# Side-chain changes in a minibinder against an actinomycete polyketide cyclase/dehydrase/lipid transport protein

A tryptophan, the second of an adjacent pair in a loop, marks this site on a polyketide cyclase/dehydrase/lipid transport protein from Actinomycetes. Around it lie tyrosines, a leucine and a phenylalanine, with a lysine and an arginine supplying positive charge. All structures and binding effects described here come from computation, not experiment.

Target sequence: MRPMFEVDGVVRAPLSEVTDLVLTVHAQAVQPDGYQVHVDVDRDRRTLGVQGNWWYRGEYRLEPDPAGTRIVYSVFNVAKRGRALVPLANKLFIGYRESMRRALAEMIRDLERKLA

Starting binder, 94 residues: GRFSPRLREIAEIAIEFALRVDPDDPEEVRDAINAAGDFAYSYARAGMLDEAELAPAMAYLLRRKFGVPADEAYRDNPYYGELERLYEEVKRRR

Predicted complex (target, then binder):
């Protein structure tokens, strides 16, 4: 399955520490009040997945990097019905990838602060 | 008037999609409400916070318009009143 959008960045911290923090603390932080989403954690693949109730799935994947830990942040369209409508609403996604990049950069800074 | 031009454009697109929903088809109604919720969540995760706040107001509006139970706390969302007015305006254009 190909993502609609994908960005990545590097956390200057060891893979095991970043993975543990993302799969425990961040996994809790992605659960919103008042809107039920499905959160899944796969420690063997080092992934945190968050799936909505129709089209949305977001994933964070942790990988080794020479400078520490690479985080890959992907958004997928997983709609079973009206799947084609999500890409056709292109105006709803103007600036979305760039916002993902900024959000990931902020997450990386927060992780580095916590692990400092 | 809390809508920026960008936020108004998103709201109008969402309303146009909602107005295509068959109100007598429960599956379509559910999908529309879930789509609004998924957009809200996706915007929040991408740090698009104004857009993220609009989408819960949209989901609440849709629940009210389709007769689906809704959490009344969302009535106090800062975008809801203007969103409801826009919904009726767009509906009249059709």

The binder's first helix lies along the target's Lys91 and Leu92. Its second helix runs from the target's Arg81, past the loop holding Trp54 and Trp55, to Tyr96. Each round changes the working design, meaning the best binder so far, and is judged against it.

Round 1. The binder changes Glu9 to Lys and Asp38 to Ile. Glu9, in the first helix, forms a salt bridge with the target's Lys91. Asp38, in the second, hydrogen-bonds to the target's Tyr35 and its backbone from Asn53 to Tyr56. What follows is a large predicted impairment of binding, with no reliable placement on the target. Isoleucine cannot accept those hydrogen bonds and lysine would face a like charge, so either change could be responsible.

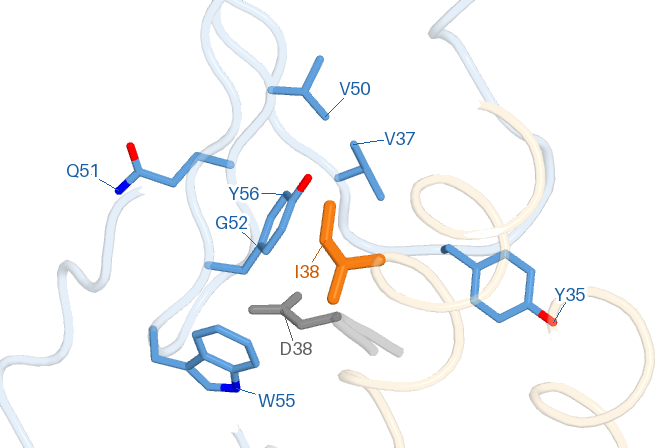
Asp38 to Ile near the target's Tyr35, Trp55 and Tyr56, with the old side chain gray, the new one orange and target residues blue. In every panel, a dashed line is a polar contact in that particular model; a bond that most other predictions lack is treated as absent in the text.

Round 2. In the first helix, Arg6 goes to Leu and Ile13 to Asp. Arg6 hydrogen-bonds to the backbone of the target's Lys91, while Ile13 rests against Lys91 and Leu92. The mutant is predicted to be affinity-reducing. Leu6 meets the target's Ile94, and Asp13 bonds to the Lys91 backbone but leaves Leu92. The salt bridge from binder Glu9 also disappears, as does the contact of Phe17 with the target's Ala89. A carboxylate is probably a poor substitute for nonpolar cover here, though the changes are not separated.

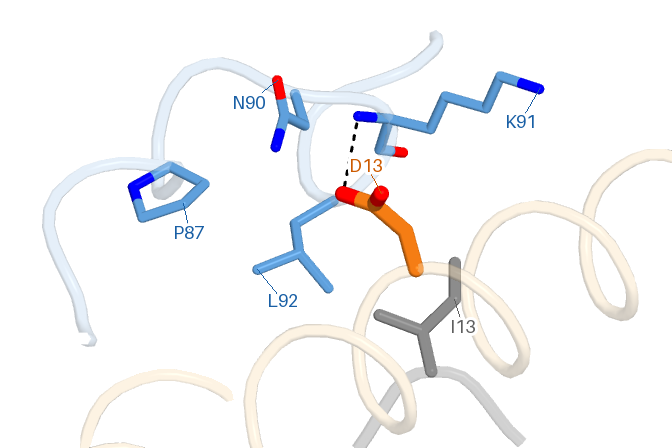
Ile13 to Asp beside the target's Lys91 and Leu92.

Round 3. Asp38 goes to Thr and Tyr43 to Phe, both in the second helix. Asp38 holds the target's tryptophan loop, and Tyr43 lies against the target's Tyr96 while hydrogen-bonding to the Leu92 backbone. After these changes, the binder is expected to hold on far more loosely than the working design, and its position is uncertain. Threonine probably cannot replace a carboxylate among backbone amides, and phenylalanine lacks the bonding hydroxyl.

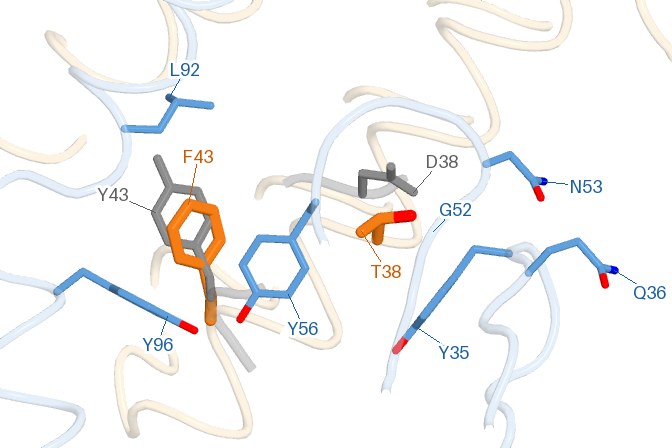
Asp38 to Thr and Tyr43 to Phe, with the target's Asn53, Tyr56, Leu92 and Tyr96.

Round 4. Also in the second helix, Asp31 goes to Glu and Phe39 to Trp. Asp31 touches the target's Trp54 and pairs with Arg81, and Phe39 sits among the target's Trp55, Leu92 and Phe93. The computed effect on binding is detrimental. Glu31 keeps the salt bridge but leaves Trp54, and Trp39 retains only Leu92. The rigid indole may be too bulky for this nook, although Glu31 could share the blame.

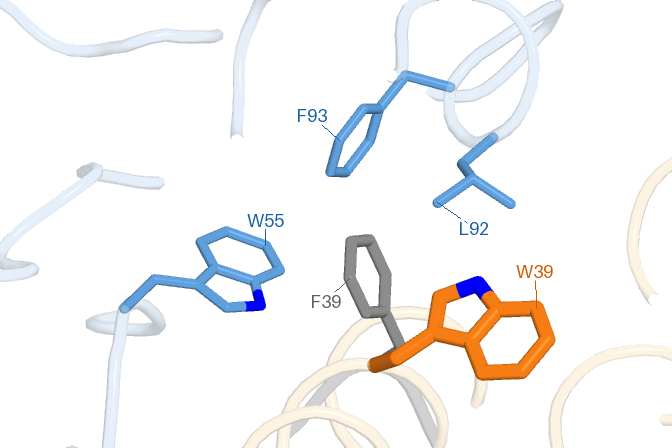
Phe39 to Trp with the target's Trp55, Leu92 and Phe93.

Round 5. Phe39 goes to Leu, and Ala46, late in the second helix, goes to Val. Phe39 contacts the target's Trp55, Leu92 and Phe93, while Ala46 touches only Tyr96. Taken together, the changes appear to favor binding in the prediction, and both enter the working design. Leu39 keeps the same partners, and Val46 extends to the target's Ser99 and Met100. A little more nonpolar bulk against that helix is a plausible reason, but neither change is tested alone.

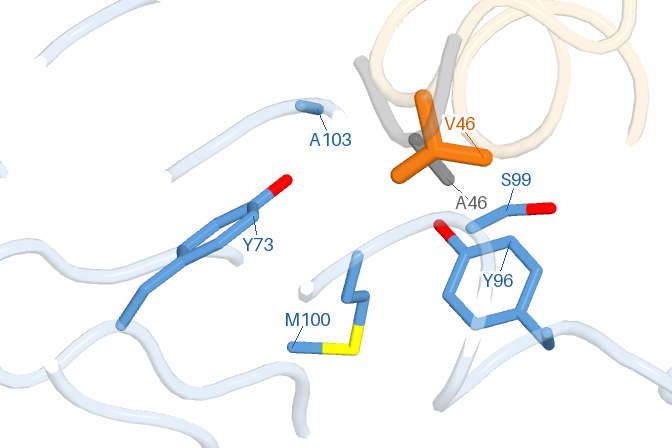
Ala46 to Val with the target's Tyr96, Ser99 and Met100.

Round 6. Phe17 goes to Lys and Ser42 to Tyr. Phe17, in the first helix, now covers the target's Leu85, Val86 and Pro87. Ser42, in the second, nestles against the target's Trp55, Tyr56 and Tyr96. The predicted result is severe impairment, and no dependable complex emerges. Tyrosine probably overfills the serine's space, and lysine brings charge to a nonpolar patch.

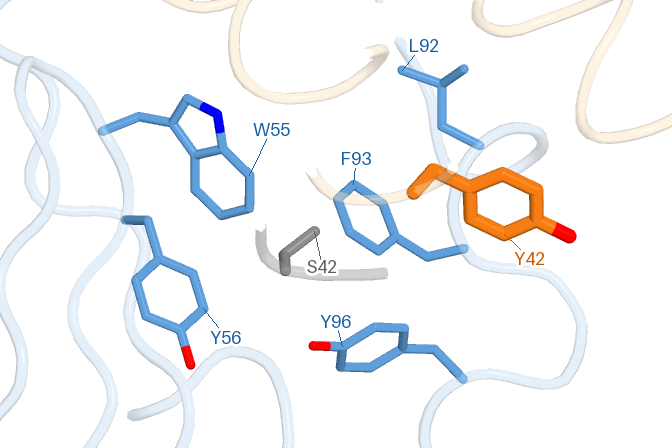
Ser42 to Tyr, laid onto the earlier design's pose, with the target's Trp55, Tyr56 and Tyr96.

Round 7. In the second helix, Asp31 goes to Ser and Leu39 to Arg. Asp31 currently touches the target's Trp54, and Leu39 meets Trp55, Leu92 and Phe93. The prediction classes the mutant as affinity-neutral, and it is not kept. Ser31 stays on Trp54, while Arg39 keeps only Leu92. Since Trp39 sheds the same contacts in a variant that fares worse, those losses alone do not explain the outcomes. Flexible arginine may simply be easier to accommodate.

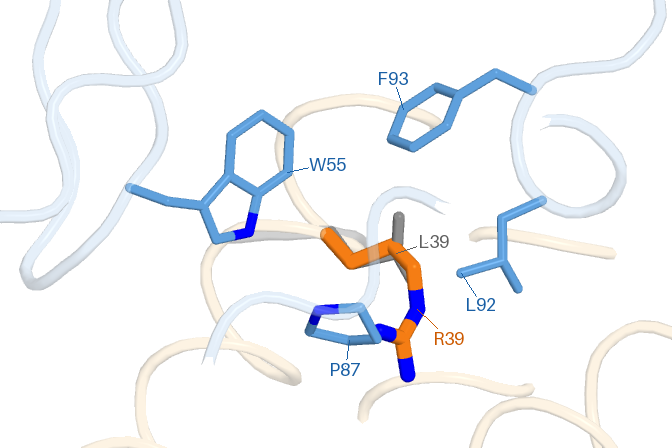
Leu39 to Arg with the target's Trp55, Leu92 and Phe93.

Round 8. Val21, in a binder loop with no lasting target contact, goes to Ile. The binder is predicted to hold on about as tightly as before, and Val21 stays. Ile21 only grazes the target's Leu85, probably too lightly to matter.

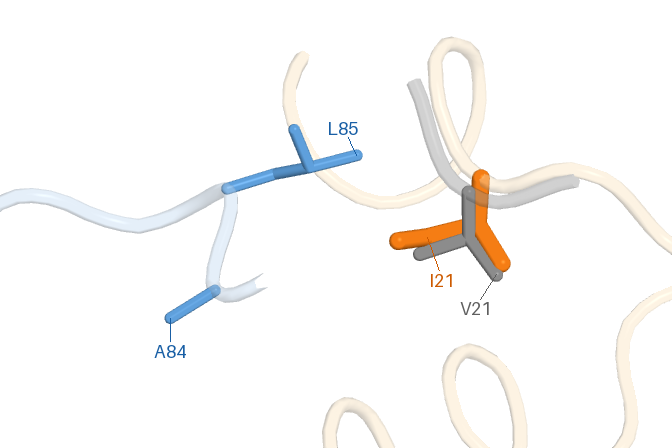
Val21 to Ile near the target's Ala84 and Leu85.

Round 9. In the second helix, Ser42 goes to Ile and Val46 to Tyr. Ser42 meets the target's Trp55, Tyr56 and Tyr96, and Val46 meets Tyr96, Ser99 and Met100. The modelled effect on binding is strongly detrimental. Ile42 trades Trp55 for Phe93 and loses the backbone hydrogen bond to Tyr96. Tyr46 leaves Ser99 and Met100, reaching Ala103 and hydrogen-bonding to Tyr73. The binder's first helix also shifts its contacts, suggesting that the added bulk unseats the binder.

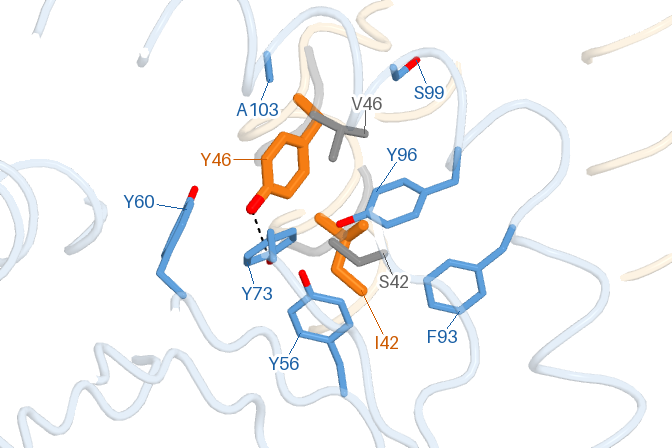
Val46 to Tyr and Ser42 to Ile, with the target's Tyr56, Tyr73, Tyr96 and Ala103.

Round 10. Gly37, which just brushes the target's Tyr35 from the second helix, goes to Trp. Taken on its own, this change appears to favor binding in the model, and it is carried forward. Trp37 lies against Tyr35, while binder Asp38 gives up its backbone bond to Tyr35 and its packing against Asn53. The new aromatic contact likely outweighs those losses, and replacing glycine may also steady the helix.

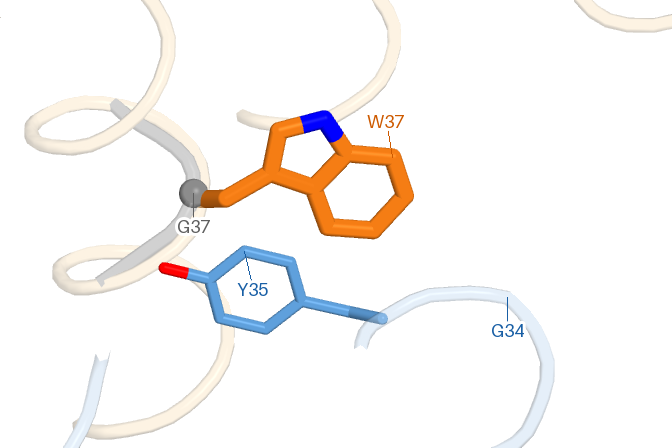
Gly37 to Trp beside the target's Gly34 and Tyr35.

Round 11. Tyr41 goes to Glu in the second helix. The tyrosine hydrogen-bonds to the backbone of the target's Val30 and contacts Pro32, Val37, Val50 and Tyr56. No net effect on binding is predicted, so Tyr41 remains. Glu41 keeps only Val37 and Tyr56, and binder Arg45 loses its hold on the target's Val30 and Tyr60. The contacts do not explain why this costs so little.

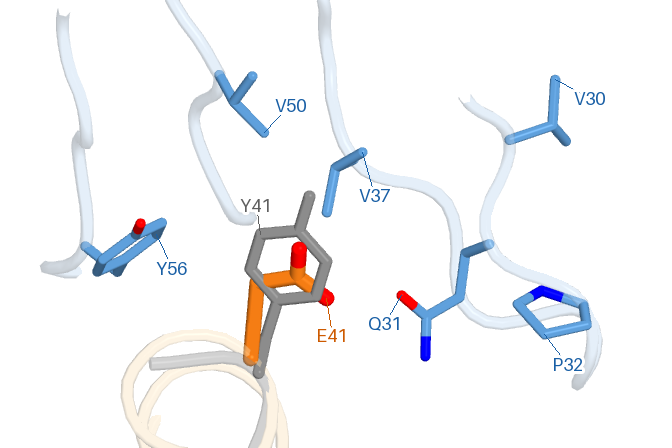
Tyr41 to Glu with the target's Val30, Pro32, Val37, Val50 and Tyr56.

Round 12. Glu27, early in the second helix and now only skimming the target's Arg83, goes to Asp. The mutant is computed to be affinity-neutral and is set aside. Asp27 makes no persistent contact, and there was probably little to lose at this edge.

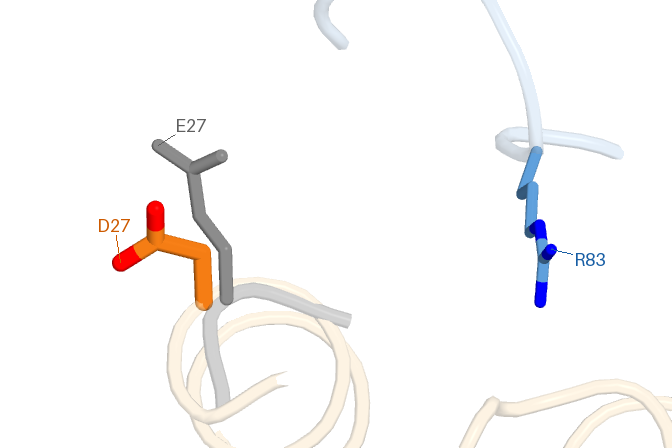
Glu27 to Asp near the target's Arg83.

Round 13. In the second helix, Asp38 goes to Tyr and Tyr41 to Asn. Asp38 bonds to the target's Tyr35 and tryptophan loop, while Tyr41 spans its Val30, Pro32, Val37, Val50 and Tyr56. Afterward, the predicted grip is far looser than the working design's, with no credible binding position. Because position 41 tolerates glutamate, the likelier cause is a bulky ring replacing the carboxylate at 38.

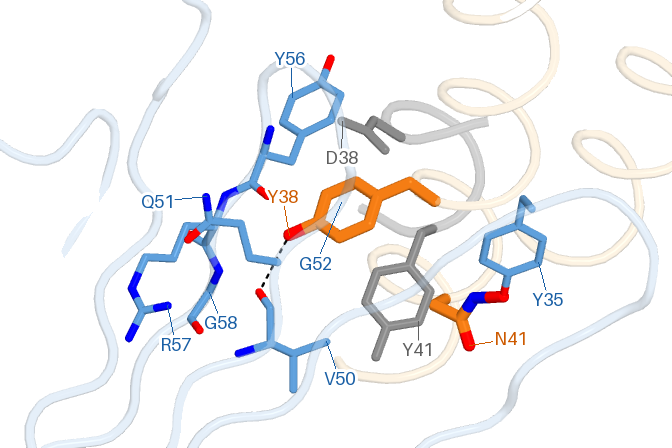
Asp38 to Tyr and Tyr41 to Asn, with the target's Tyr35, Val50, Gly52 and Tyr56.

Round 14. Leu39 goes to Phe and Pro56 to Ala. Leu39 now touches the target's Trp55 and Phe93, while the binder's Pro56, in its third helix, has no regular target contact. The predicted effect on binding is favorable, and both changes are kept. Phe39 adds the target's Leu92, and binder Asp31 regains its salt bridge with Arg81. Ala56 remains out of contact. The ring may fill the nook better, or removing proline may help the helix, and the round cannot distinguish these.

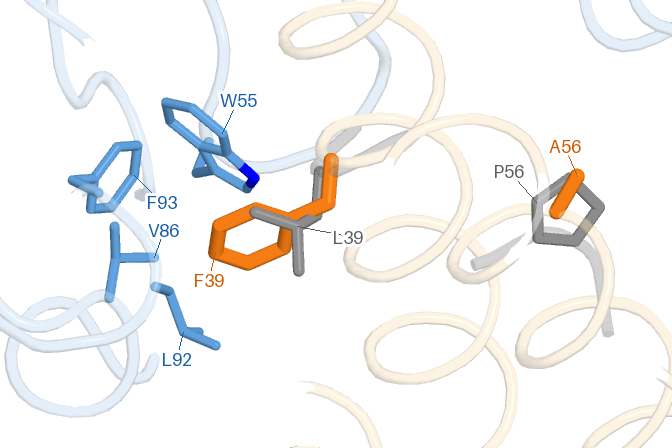
Leu39 to Phe and Pro56 to Ala, with the target's Trp55, Leu92 and Phe93.

Round 15. Met48, in the loop after the second helix, goes to Tyr. The methionine rests on the target's Tyr96 and Ser99. By itself, the change appears binding-neutral in the prediction and is not adopted. Tyr48 hydrogen-bonds to Ser99 and the backbone of Ile94 and Gly95, but binder Ser42 no longer packs against Tyr96. The gains and losses may cancel.

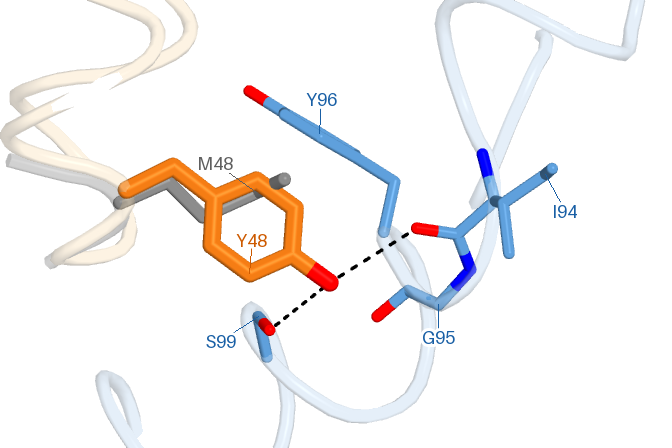
Met48 to Tyr with the target's Ile94, Gly95, Tyr96 and Ser99.

Round 16. Tyr74, in the fourth helix and without sustained target contact, goes to Phe. No net change in binding is expected, and the working design stands. Phe74 likewise stays clear of the target, so the hydroxyl probably has no role at the interface.

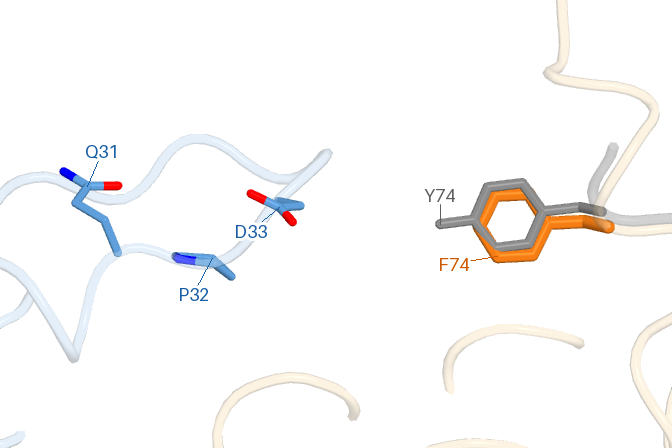
Tyr74 to Phe with the target's Gln31, Pro32 and Asp33.

Round 17. Ala35 goes to Val in the second helix, and Met48 to Gln in the following loop. Ala35 touches the target's Trp54, and Met48 touches Tyr96 and Ser99. The mutant is predicted to be affinity-neutral, and neither change is retained. Val35 keeps Trp54, and Gln48 hydrogen-bonds to Ser99 but leaves Tyr96. Binder Ser42 and Tyr43 also lose packing against Tyr96, so the polar gain may merely offset lost cover.

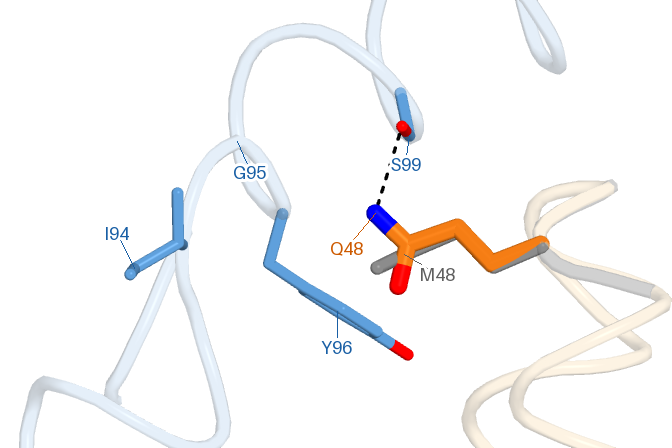
Met48 to Gln with the target's Tyr96 and Ser99.

Round 18. In the second helix, Asp38 goes to Gly and Tyr41 to Ser. Asp38 bonds to the target's Tyr35 and loop backbone, and Tyr41 contacts its Val37, Val50 and Tyr56. The binder is then predicted to hold on much more loosely than the working design. Gly38 scarcely reaches Trp55 and Tyr56, Ser41 keeps only Tyr56, and binder Arg45 loses its bond to the target's Tyr60. With small and large replacements at 38 faring alike, the missing carboxylate is the likely common cause.

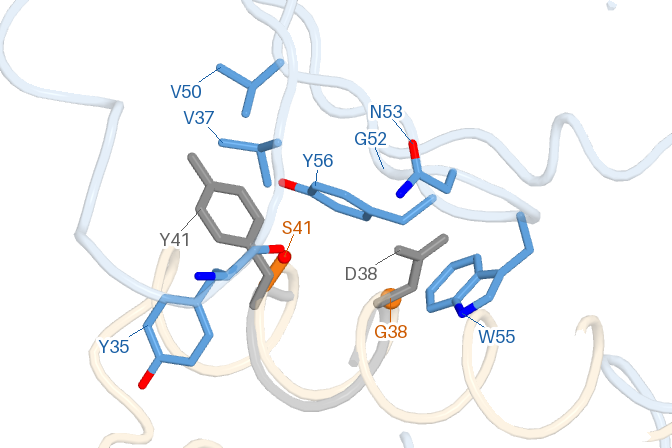
Tyr41 to Ser and Asp38 to Gly, with the target's Val37, Val50, Trp55 and Tyr56.

The best design overall is the one from round 14, predicted with a confident interface to bind far better than the start. It carries Gly37 to Trp, Ala46 to Val and Pro56 to Ala, with the original Phe39 restored.

Final binder: GRFSPRLREIAEIAIEFALRVDPDDPEEVRDAINAAWDFAYSYARVGMLDEAELAAAMAYLLRRKFGVPADEAYRDNPYYGELERLYEEVKRRR

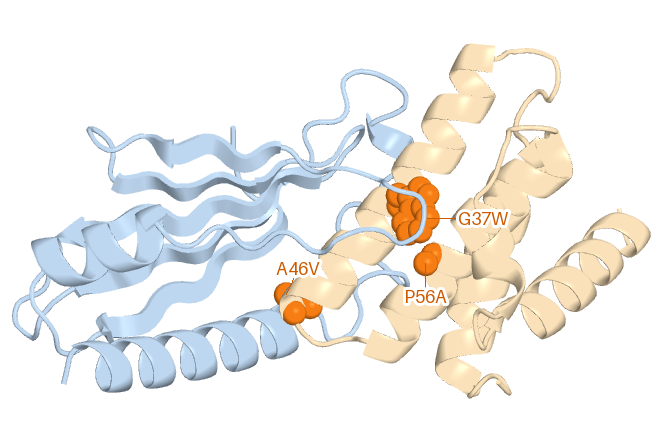
The final complex, with the target pale blue, the binder pale orange and side chains that differ from the start as orange spheres.

The predictions favor a binder whose second helix places an aspartate at 38 against the target's backbone from Asn53 to Tyr56. Every variant lacking it fares far worse, though each carries another change. They also favor a large aromatic at 37 against the target's Tyr35, the only gain traced to a single change. With less certainty, they favor phenylalanine at 39 among the target's Trp55, Leu92 and Phe93, a small serine at 42, and valine at 46 against the target's Tyr96, Ser99 and Met100.

The best design also keeps Arg6, Glu9 and Ile13 along the target's Lys91 and Leu92, Phe17 on its Leu85, and the Tyr43 hydroxyl at its Leu92 backbone. Binder positions 21, 27, 35, 41, 48 and 74 show some tolerance, and extra hydrogen bonds at 48 bring no predicted gain. On the evidence of paired changes, the predictions argue against replacing Asp38, against bulk at 42, tryptophan at 39 or tyrosine at 46, and against charged side chains in place of the nonpolar ones at 13 and 17.